# Nanobody design against a DUF4240 domain-containing protein

Target, a DUF4240 domain-containing protein from Bacteroidota: MKWYAVRRLVRDRFGKRPDLNAILYLIGINELGMIKDSFEKEEKEDLMHIAICRLFSQDGYFEYQGRDDEGWPHYTTIKPFPKSNLKEQEELIKKRVVQYFEDERLIGE

Starting nanobody, numbered sequentially along the chain: QVQLVESGGGLVQAGGSLRLSCAASGFTGDFFRMAWYRQAPGKEREWVAAILVALGETKYADSVKGRFTISRDNAKNTVYLQMNSLKPEDTAVYYCYVRRGRDYWGQGTQVTVSA

Co-folded model of the target and the binder:
Amino acid sequence: MKWYAVRRLVRDRFGKRPDLNAILYLIGINELGMIKDSFEKEEKEDLMHIAICRLFSQDGYFEYQGRDDEGWPHYTTIKPFPKSNLKEQEELIKKRVVQYFEDERLIGE
Amino acid sequence: QVQLVESGGGLVQAGGSLRLSCAASGFTGDFFRMAWYRQAPGKEREWVAAILVALGETKYADSVKGRFTISRDNAKNTVYLQMNSLKPEDTAVYYCYVRRGRDYWGQGTQVTVSA
Repeated sequence: MKWYAVRRLVRDRFGKRPDLNAILYLIGINELGMIKDSFEKEEKEDLMHIAICRLFSQDGYFEYQGRDDEGWPHYTTIKPFPKSNLKEQEELIKKRVVQYFEDERLIGE
Repeated sequence: QVQLVESGGGLVQAGGSLRLSCAASGFTGDFFRMAWYRQAPGKEREWVAAILVALGETKYADSVKGRFTISRDNAKNTVYLQMNSLKPEDTAVYYCYVRRGRDYWGQGTQVTVSA
């Protein structure tokens, strides 16, 4: 339900209906805060890594360590991310994405 | 003062196994991505395997799928490449690669697979 509100918001803002990876990429861009025309493939993967760390830091999986000299946020793993089937992992990520958009006041509670 | 040190290379007969290690120092916090590349004489450096650190996802080049396994030890900032069923065409210098805002490369370790 709220997941589709997130997808609709992103579609309306950027013109395409996003998959989960696209939304993670956008969360990573928001956390980086850097204005840039485009990112290399490796940088997009870095941004998705940052997004996952941000989303699950509140659960104690990752701890924020600050930004490096180039402005990139870094995390340390506190406990291993749970091994689950891909469907369960995806649903957990979607719930945290919804929470992120609510916390940032981009969608209604 | 970032430093990557590979080890575990050597000479092995076809069908044999080797385990490469890469110890990283001079970093604080997790890497974003860790990988192995290789370069055979007269060829371009090619990607072999990667691990995406946050979720632990592993990826492999088609030429090594089912034979090689990448893993990492979170506690030691160390990445491994377990190489099984080695073939002469796996002969190369193997390079550790990590990404943390920029690219870092090790000096390489020689792997030679004899017929």

Nothing here was measured: all structures and effects on binding came from computational prediction.

## Trial 1: Arg100Leu

Binder Arg100, in CDR3, had no assignable contacts because the starting design could not be placed reliably on the target. With leucine there, the design ranked lower. Its placement was also uncertain, leaving no structural explanation, and the starting design remained the reference.

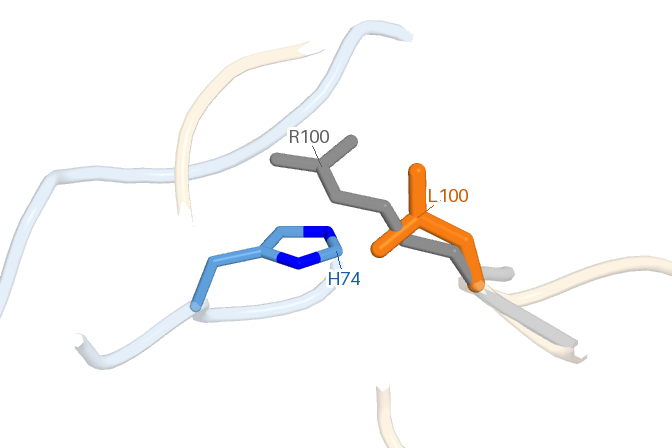
Arg100Leu near target His74, with the old side chain in gray, the new one in orange and target residues in blue. Here and below, any dashes link polar atoms that lie close in one sampled model; only those that persist from model to model count as bonds in the text.

## Trial 2: Asp30Thr + Phe31Leu

These neighboring CDR1 residues of the binder likewise had no defined partners. Predicted binding was reduced, and the pair was dropped. No dependable binding mode emerged, and the effects of the two substitutions could not be separated.

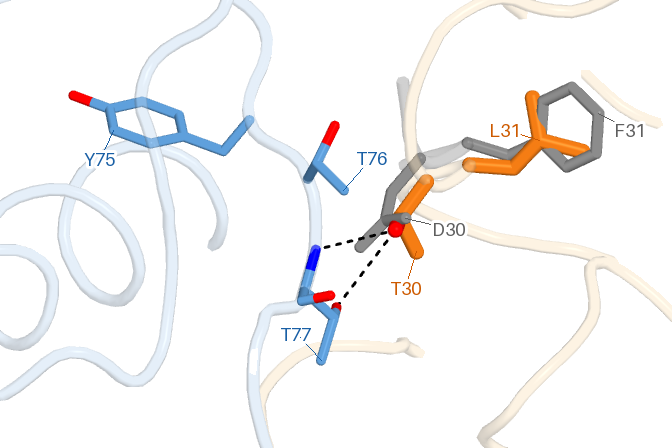
Asp30Thr + Phe31Leu with target Tyr75, Thr76 and Thr77.

## Trial 3: Asp103Lys

This substitution reversed the charge of binder Asp103, a CDR3 residue whose contacts were also unknown. The variant was predicted to bind much more tightly and became the reference. The nanobody now had a well-defined position, with Lys103 forming a salt bridge to target Glu42. The site was rich in acidic residues, so exchanging a negative charge for a positive one probably relieved repulsion as well as adding attraction.

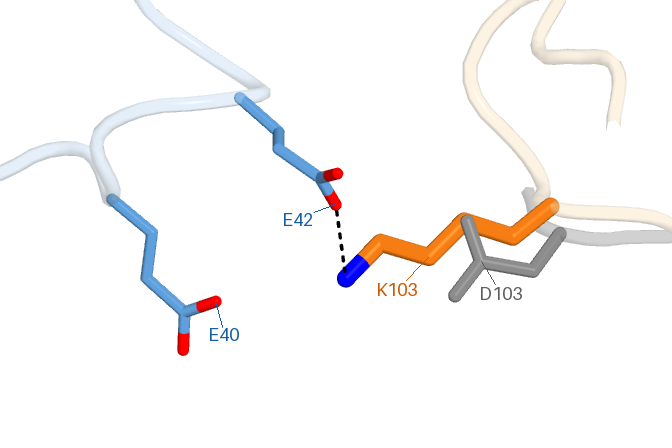
Asp103Lys with target Glu40 and Glu42.

## Trial 4: Ala54Pro

In CDR2, binder Ala54 rested against target His49, Ile52 and Phe62. Predicted affinity decreased sharply with proline, and the model no longer settled on a binding mode. Proline restricts the backbone and lacks an amide hydrogen, either of which may have disturbed the loop's fit against the target helix.

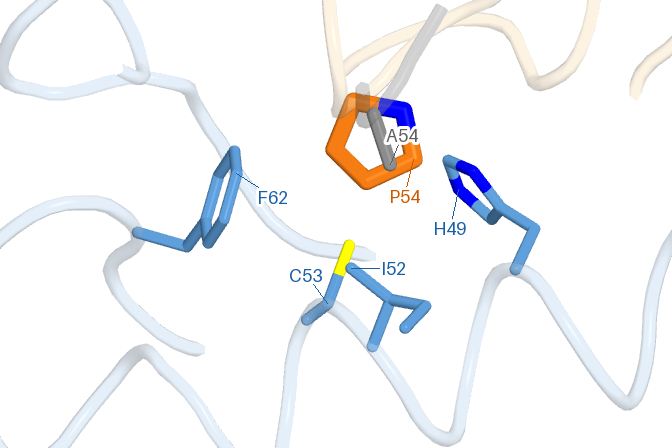
Ala54Pro with target His49, Ile52, Cys53 and Phe62.

## Trial 5: Phe31Leu

Binder Phe31 only grazed target His49. Replacing it with leucine gave a design that ranked far lower and had no reliable placement. So faint a contact did not explain the loss, although the ring may have helped to shape CDR1.

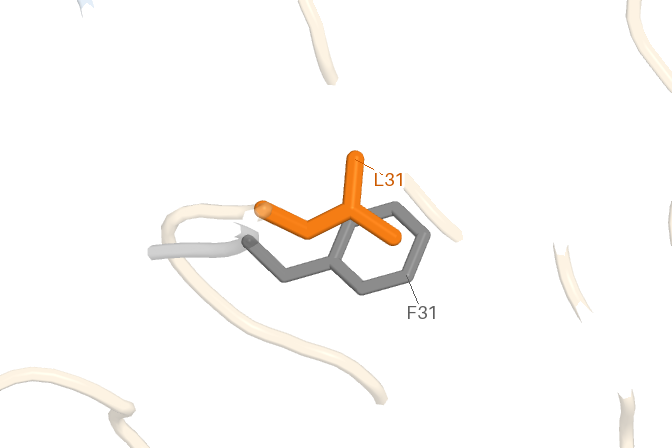
Phe31Leu, with no target residue close enough to be drawn.

## Trial 6: Phe32Lys

The ring of binder Phe32, in CDR1, lay between a target helix (Asp46, His49, Ile50) and a target strand (Trp72, His74). The lysine variant was predicted to bind much more weakly, and its position became uncertain. Even with an aspartate nearby, a flexible, charged chain was probably a poor replacement for a flat ring in this partly hydrophobic pocket.

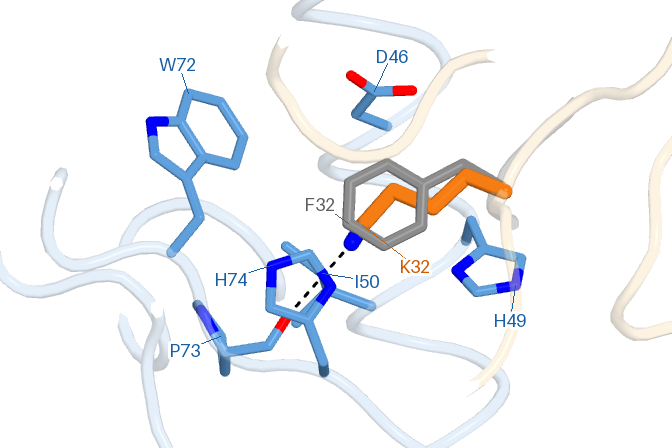
Phe32Lys with target Asp46, His49, Ile50, Trp72, Pro73 and His74.

## Trial 7: Met34Asn + Arg100Leu

Binder Met34 had no persistent contact with the target, while binder Arg100 lay against target His74 and hydrogen-bonded to it. Predicted binding was essentially unchanged, so the reference was kept.

Asn34 made no lasting contact either, and Leu100 packed against target Asp46, Ile50 and His74. CDR1 rearranged: binder Phe32 lost its contacts with target Ile50, Trp72 and His74, binder Phe27 met target Asp68 and His74, and the backbone of binder Asp30 bonded to that histidine. Gains and losses apparently canceled.

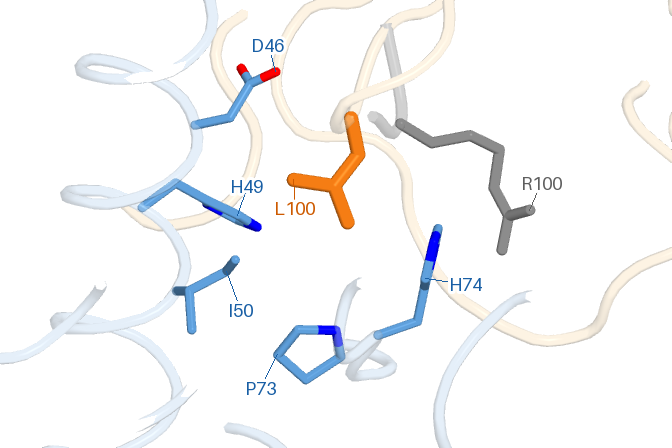
Arg100Leu with target Asp46, His49, Ile50, Pro73 and His74.

## Trial 8: Arg100Leu

This trial changed only binder Arg100, which packed and hydrogen-bonded against target His74. The design ranked far lower and could not be placed with confidence. Losing a polar, positively charged side chain near an acidic surface may have been responsible. Comparison with trial 7 suggested that Asn34 had offset the cost, though its lack of contacts left the mechanism unclear.

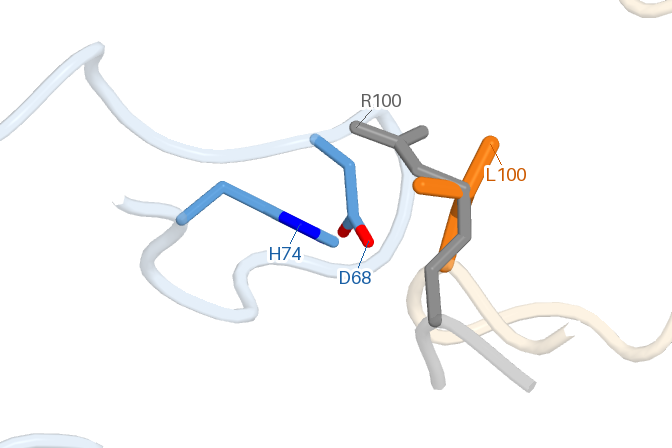
Arg100Leu with target Asp68 and His74.

## Trial 9: Phe32Tyr

This substitution added a hydroxyl to binder Phe32, the ring surrounded by target Asp46, His49, Ile50, Trp72 and His74. Predicted binding was improved, and the variant became the reference, carrying Lys103 and Tyr32.

Tyr32 kept all those packing partners. It also hydrogen-bonded to the backbone of target Pro73 and, through its own backbone, to target His49. Tyrosine probably suited the pocket because it preserved the aromatic fit while satisfying a polar group on the strand.

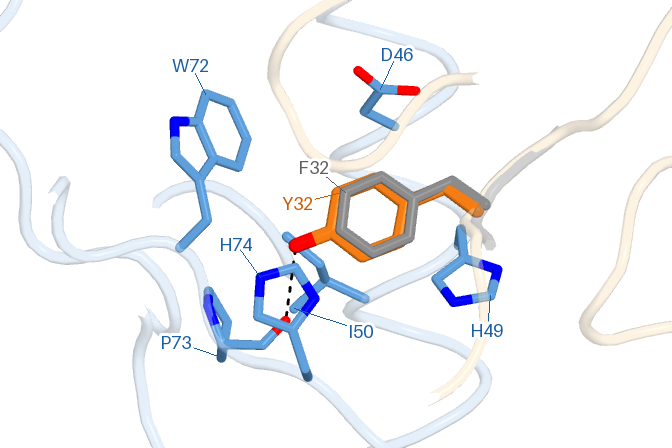
Phe32Tyr with target Asp46, His49, Ile50, Trp72, Pro73 and His74.

## Trial 10: Phe31Leu

With Tyr32 now beside it, binder Phe31 still made only glancing contact with target His49. Leucine caused a large decrease in predicted affinity, and the binding mode dissolved. As in trial 5, direct contacts offered little explanation, pointing instead to a possible role for the ring within the binder.

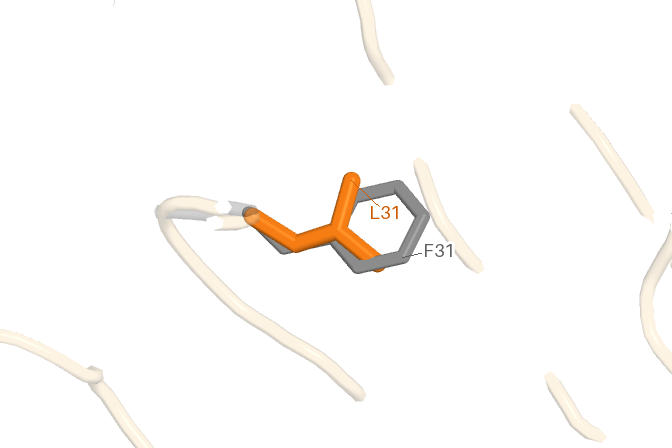
Phe31Leu, shown without target residues because none lay close enough.

## Trial 11: Arg33Tyr

Binder Arg33, in CDR1, formed salt bridges with target Glu42 and Glu45 and packed along the latter. The tyrosine variant was predicted to bind far worse.

Tyr33 merely brushed target Glu45 and Asp46, and binder Tyr97 stopped packing against target Glu42. New salt bridges, from binder Arg99 to target Glu45 and from binder Lys103 to target Glu42, did not compensate; the latter had lapsed in the reference. A bulky, rigid ring seemed unable to engage this acidic helix face.

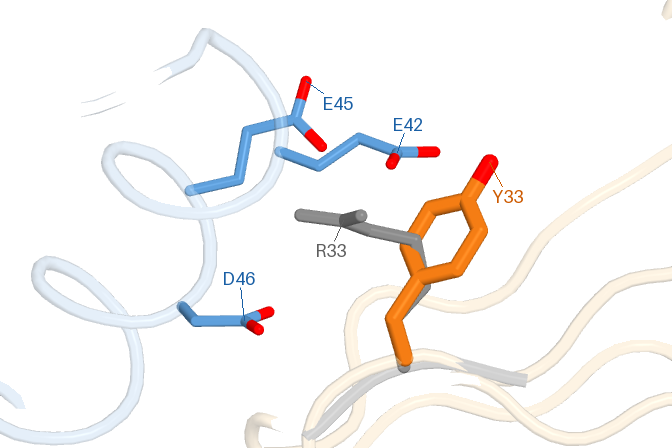
Arg33Tyr with target Glu42, Glu45 and Asp46.

## Trial 12: Tyr32Asn + Arg102Phe

Binder Tyr32 filled the pocket between helix and strand, bonding to target His49 and Pro73. Binder Arg102, in CDR3, packed and formed a salt bridge with Glu70 in a target loop. Together the substitutions greatly reduced predicted binding and left no dependable placement. Losing the ring, the charge pair or both could have been the cause.

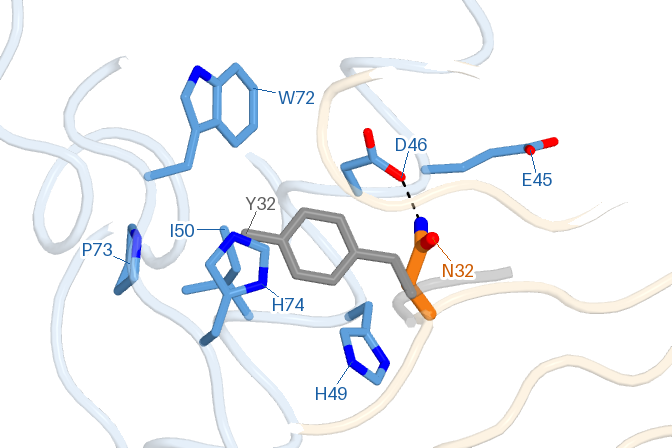
Tyr32Asn with target residues including Asp46, His49, Ile50, Trp72 and His74.

## Trial 13: Tyr32Ser

Here binder Tyr32 was replaced alone, in its pocket lined by target Asp46, His49, Ile50, Trp72 and His74. The serine design ranked far lower, with no settled position on the target. Serine kept a hydroxyl but was presumably too short to fill the space or reach the strand. Along with the lysine result, this suggested that the position needed an aromatic ring.

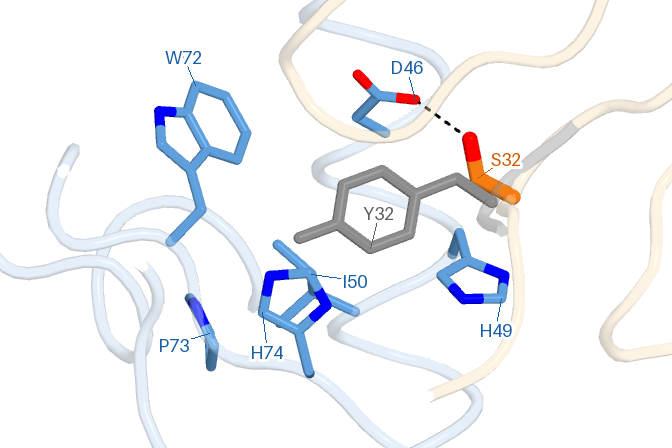
Tyr32Ser with target Asp46, His49, Ile50, Trp72, Pro73 and His74.

## Trial 14: Gly101Ser

Binder Gly101, in CDR3, lightly touched target Asp46 and Trp72. With serine, the nanobody was predicted to bind more weakly.

Ser101 hydrogen-bonded to target Asp68 and packed against target Trp72, and the backbone of binder Ala54 gained a bond to target His49. However, binder Tyr97 lost its packing on target Glu42. The added contacts did not account for the decline; the loop may have relied on glycine's backbone freedom.

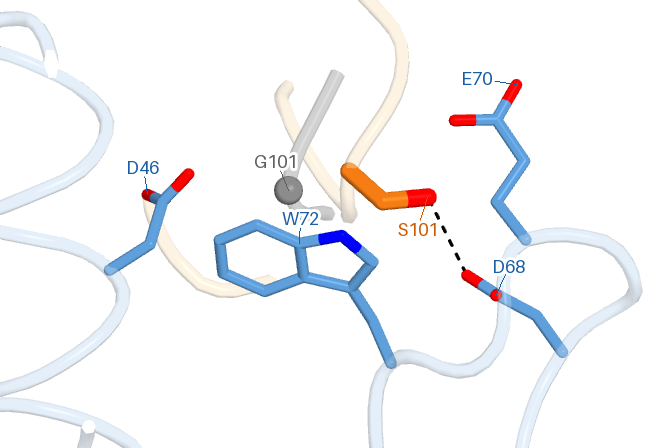
Gly101Ser with target Asp46, Asp68, Glu70 and Trp72.

## Trial 15: Arg33Leu

Leucine replaced binder Arg33, the salt-bridge partner of target Glu42 and Glu45. Predicted affinity decreased, though less steeply than with tyrosine.

Leu33 hardly reached target Glu45, and binder Tyr97 again lost its packing against target Glu42. Binder Arg99 picked up a salt bridge to target Glu45 and a hydrogen bond to the backbone of target Glu42. That was evidently not enough, probably because leucine offered no hydrogen-bond donor to the surrounding carboxylates.

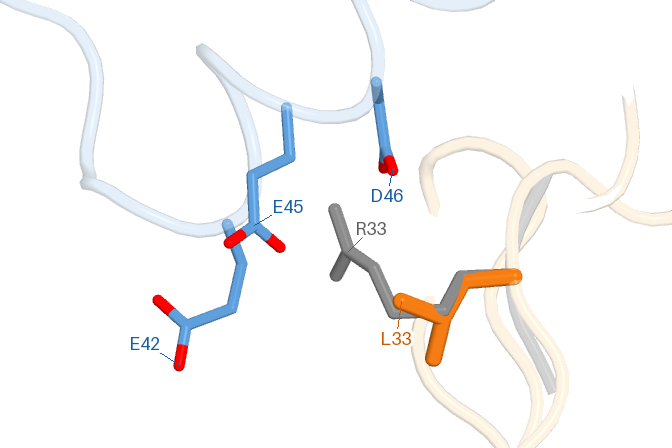
Arg33Leu with target Glu42, Glu45 and Asp46.

## Trial 16: Asp30Glu

Binder Asp30 held CDR1 against a target strand. It paired backbone to backbone with target Tyr75, packed on Thr76, and hydrogen-bonded to both the side chain and backbone of Thr77. The glutamate variant was predicted to bind much worse and lost its defined placement. The charge was the same, so the extra methylene probably pushed the carboxylate beyond a closely spaced set of partners.

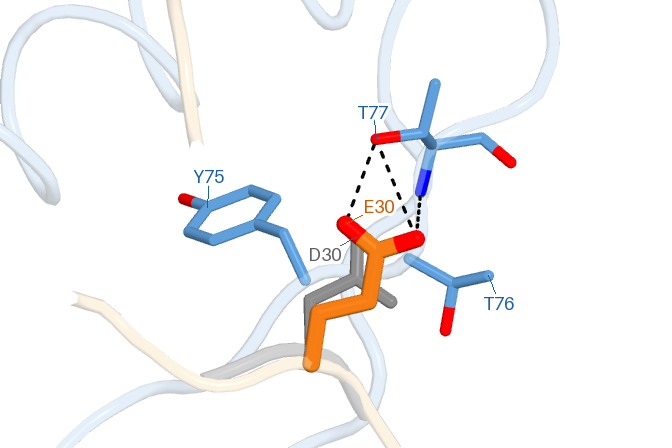
Asp30Glu with target Tyr75, Thr76 and Thr77.

## Trial 17: Arg33Gln + Arg100Asn

Binder Arg33 formed salt bridges with target Glu42 and Glu45, and binder Arg100 packed and hydrogen-bonded against target His74. With both replaced by neutral amides, the design ranked higher and became the reference, retaining Lys103 and Tyr32.

Gln33 hydrogen-bonded to target Asp46 and the backbone of target Glu42. Asn100 still packed on target His74 and now bonded to it through its backbone. That histidine also gained packing from binder Phe27 and a hydrogen bond from binder Tyr32, while the backbone of binder Ala54 bonded to target His49. Smaller polar side chains may have let the loops sit closer, but neither substitution was tested alone, so the credit belonged to the pair.

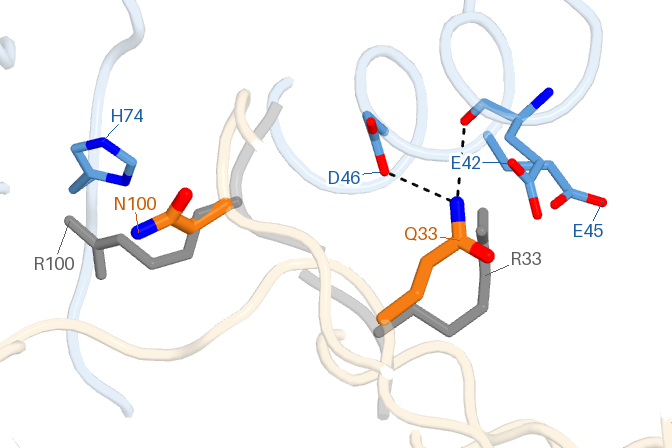
Arg33Gln + Arg100Asn with target Glu42, Glu45, Asp46 and His74.

## Trial 18: Gly29His

Binder Gly29, in CDR1, skimmed target Tyr75 and Thr76. Histidine greatly reduced predicted binding.

His29 packed against target His74, which lost its contacts with binder Phe27 and Tyr32. Binder Gln33 gave up its bond to the backbone of target Glu42 and gained one to target Glu45. Salt bridges from binder Arg99 to target Glu45 and binder Lys103 to target Glu42 appeared without rescuing the design. The new side chain probably displaced CDR1 from its fit along the strand.

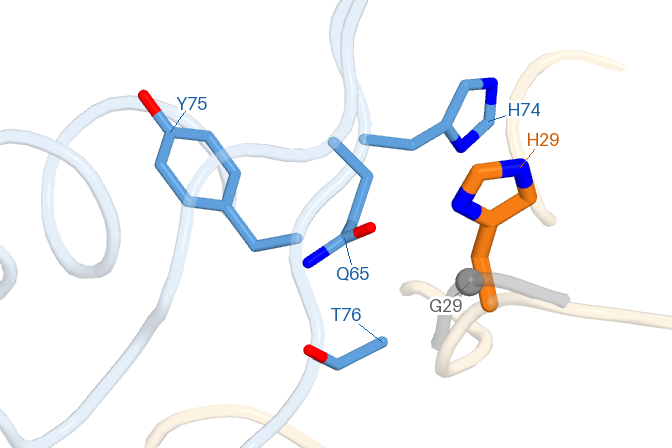
Gly29His with target Gln65, His74, Tyr75 and Thr76.

## Trial 19: Gly29Ser

Serine placed a smaller side chain at binder Gly29, which sat lightly against target Tyr75 and Thr76. The design ranked lower, though by less than the histidine variant.

Ser29 also packed on target His74. Binder Phe27, Tyr32 and Gln33 lost the same contacts as in trial 18, and the same salt bridges appeared. Since even a small side chain did this, the position probably needed glycine's minimal size or backbone flexibility.

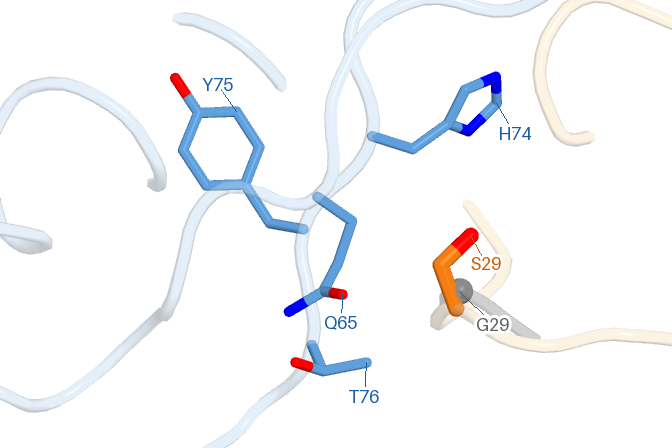
Gly29Ser with target Gln65, His74, Tyr75 and Thr76.

## The best design

The design from trial 17 ranked highest, carrying Phe32Tyr + Arg33Gln + Arg100Asn + Asp103Lys. It was predicted to bind far better than the starting nanobody, with a confidently modeled interface.

Final sequence: QVQLVESGGGLVQAGGSLRLSCAASGFTGDFYQMAWYRQAPGKEREWVAAILVALGETKYADSVKGRFTISRDNAKNTVYLQMNSLKPEDTAVYYCYVRNGRKYWGQGTQVTVSA

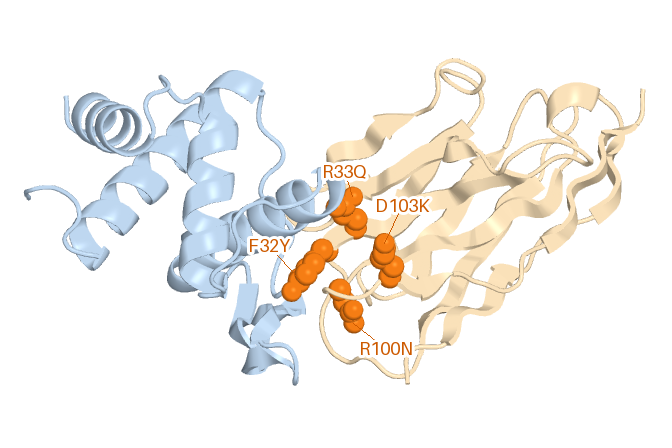
The final complex, with the target in pale blue, the binder in pale orange and the side chains that differ from the start as orange spheres.

## What this target wants from a binder

The predictions favored an aromatic ring at binder position 32, preferably tyrosine, filling the pocket between the target's helix and strand and bonding to target Pro73 and His74. Binder Asp30 provided a short carboxylate that fitted the strand from target Tyr75 to Thr77. In CDR2, small and hydrophobic side chains from binder Leu52 to Leu55 covered target Glu45, His49, Ile52 and Phe81.

The acidic surface favored positive charges and hydrogen-bond donors. Binder Lys59 paired with target Glu45, binder Arg99 with target Glu42 and Asp46, and binder Arg102 with target Asp69 and Glu70, while binder Tyr97 bonded to target Glu42. Lysine was strongly preferred to aspartate at binder position 103, although its salt bridge was absent from the final model. Binder positions 33 and 100 did best with the neutral pair Gln33 and Asn100, so polarity there seemed to matter more than charge.

The predictions argued against lysine or serine at binder position 32, glutamate at 30, proline at 54, leucine or tyrosine at 33, and leucine alone at 100. They also favored keeping binder Gly29, Phe31 and Gly101, which made little contact with the target but may have maintained the shapes of the loops.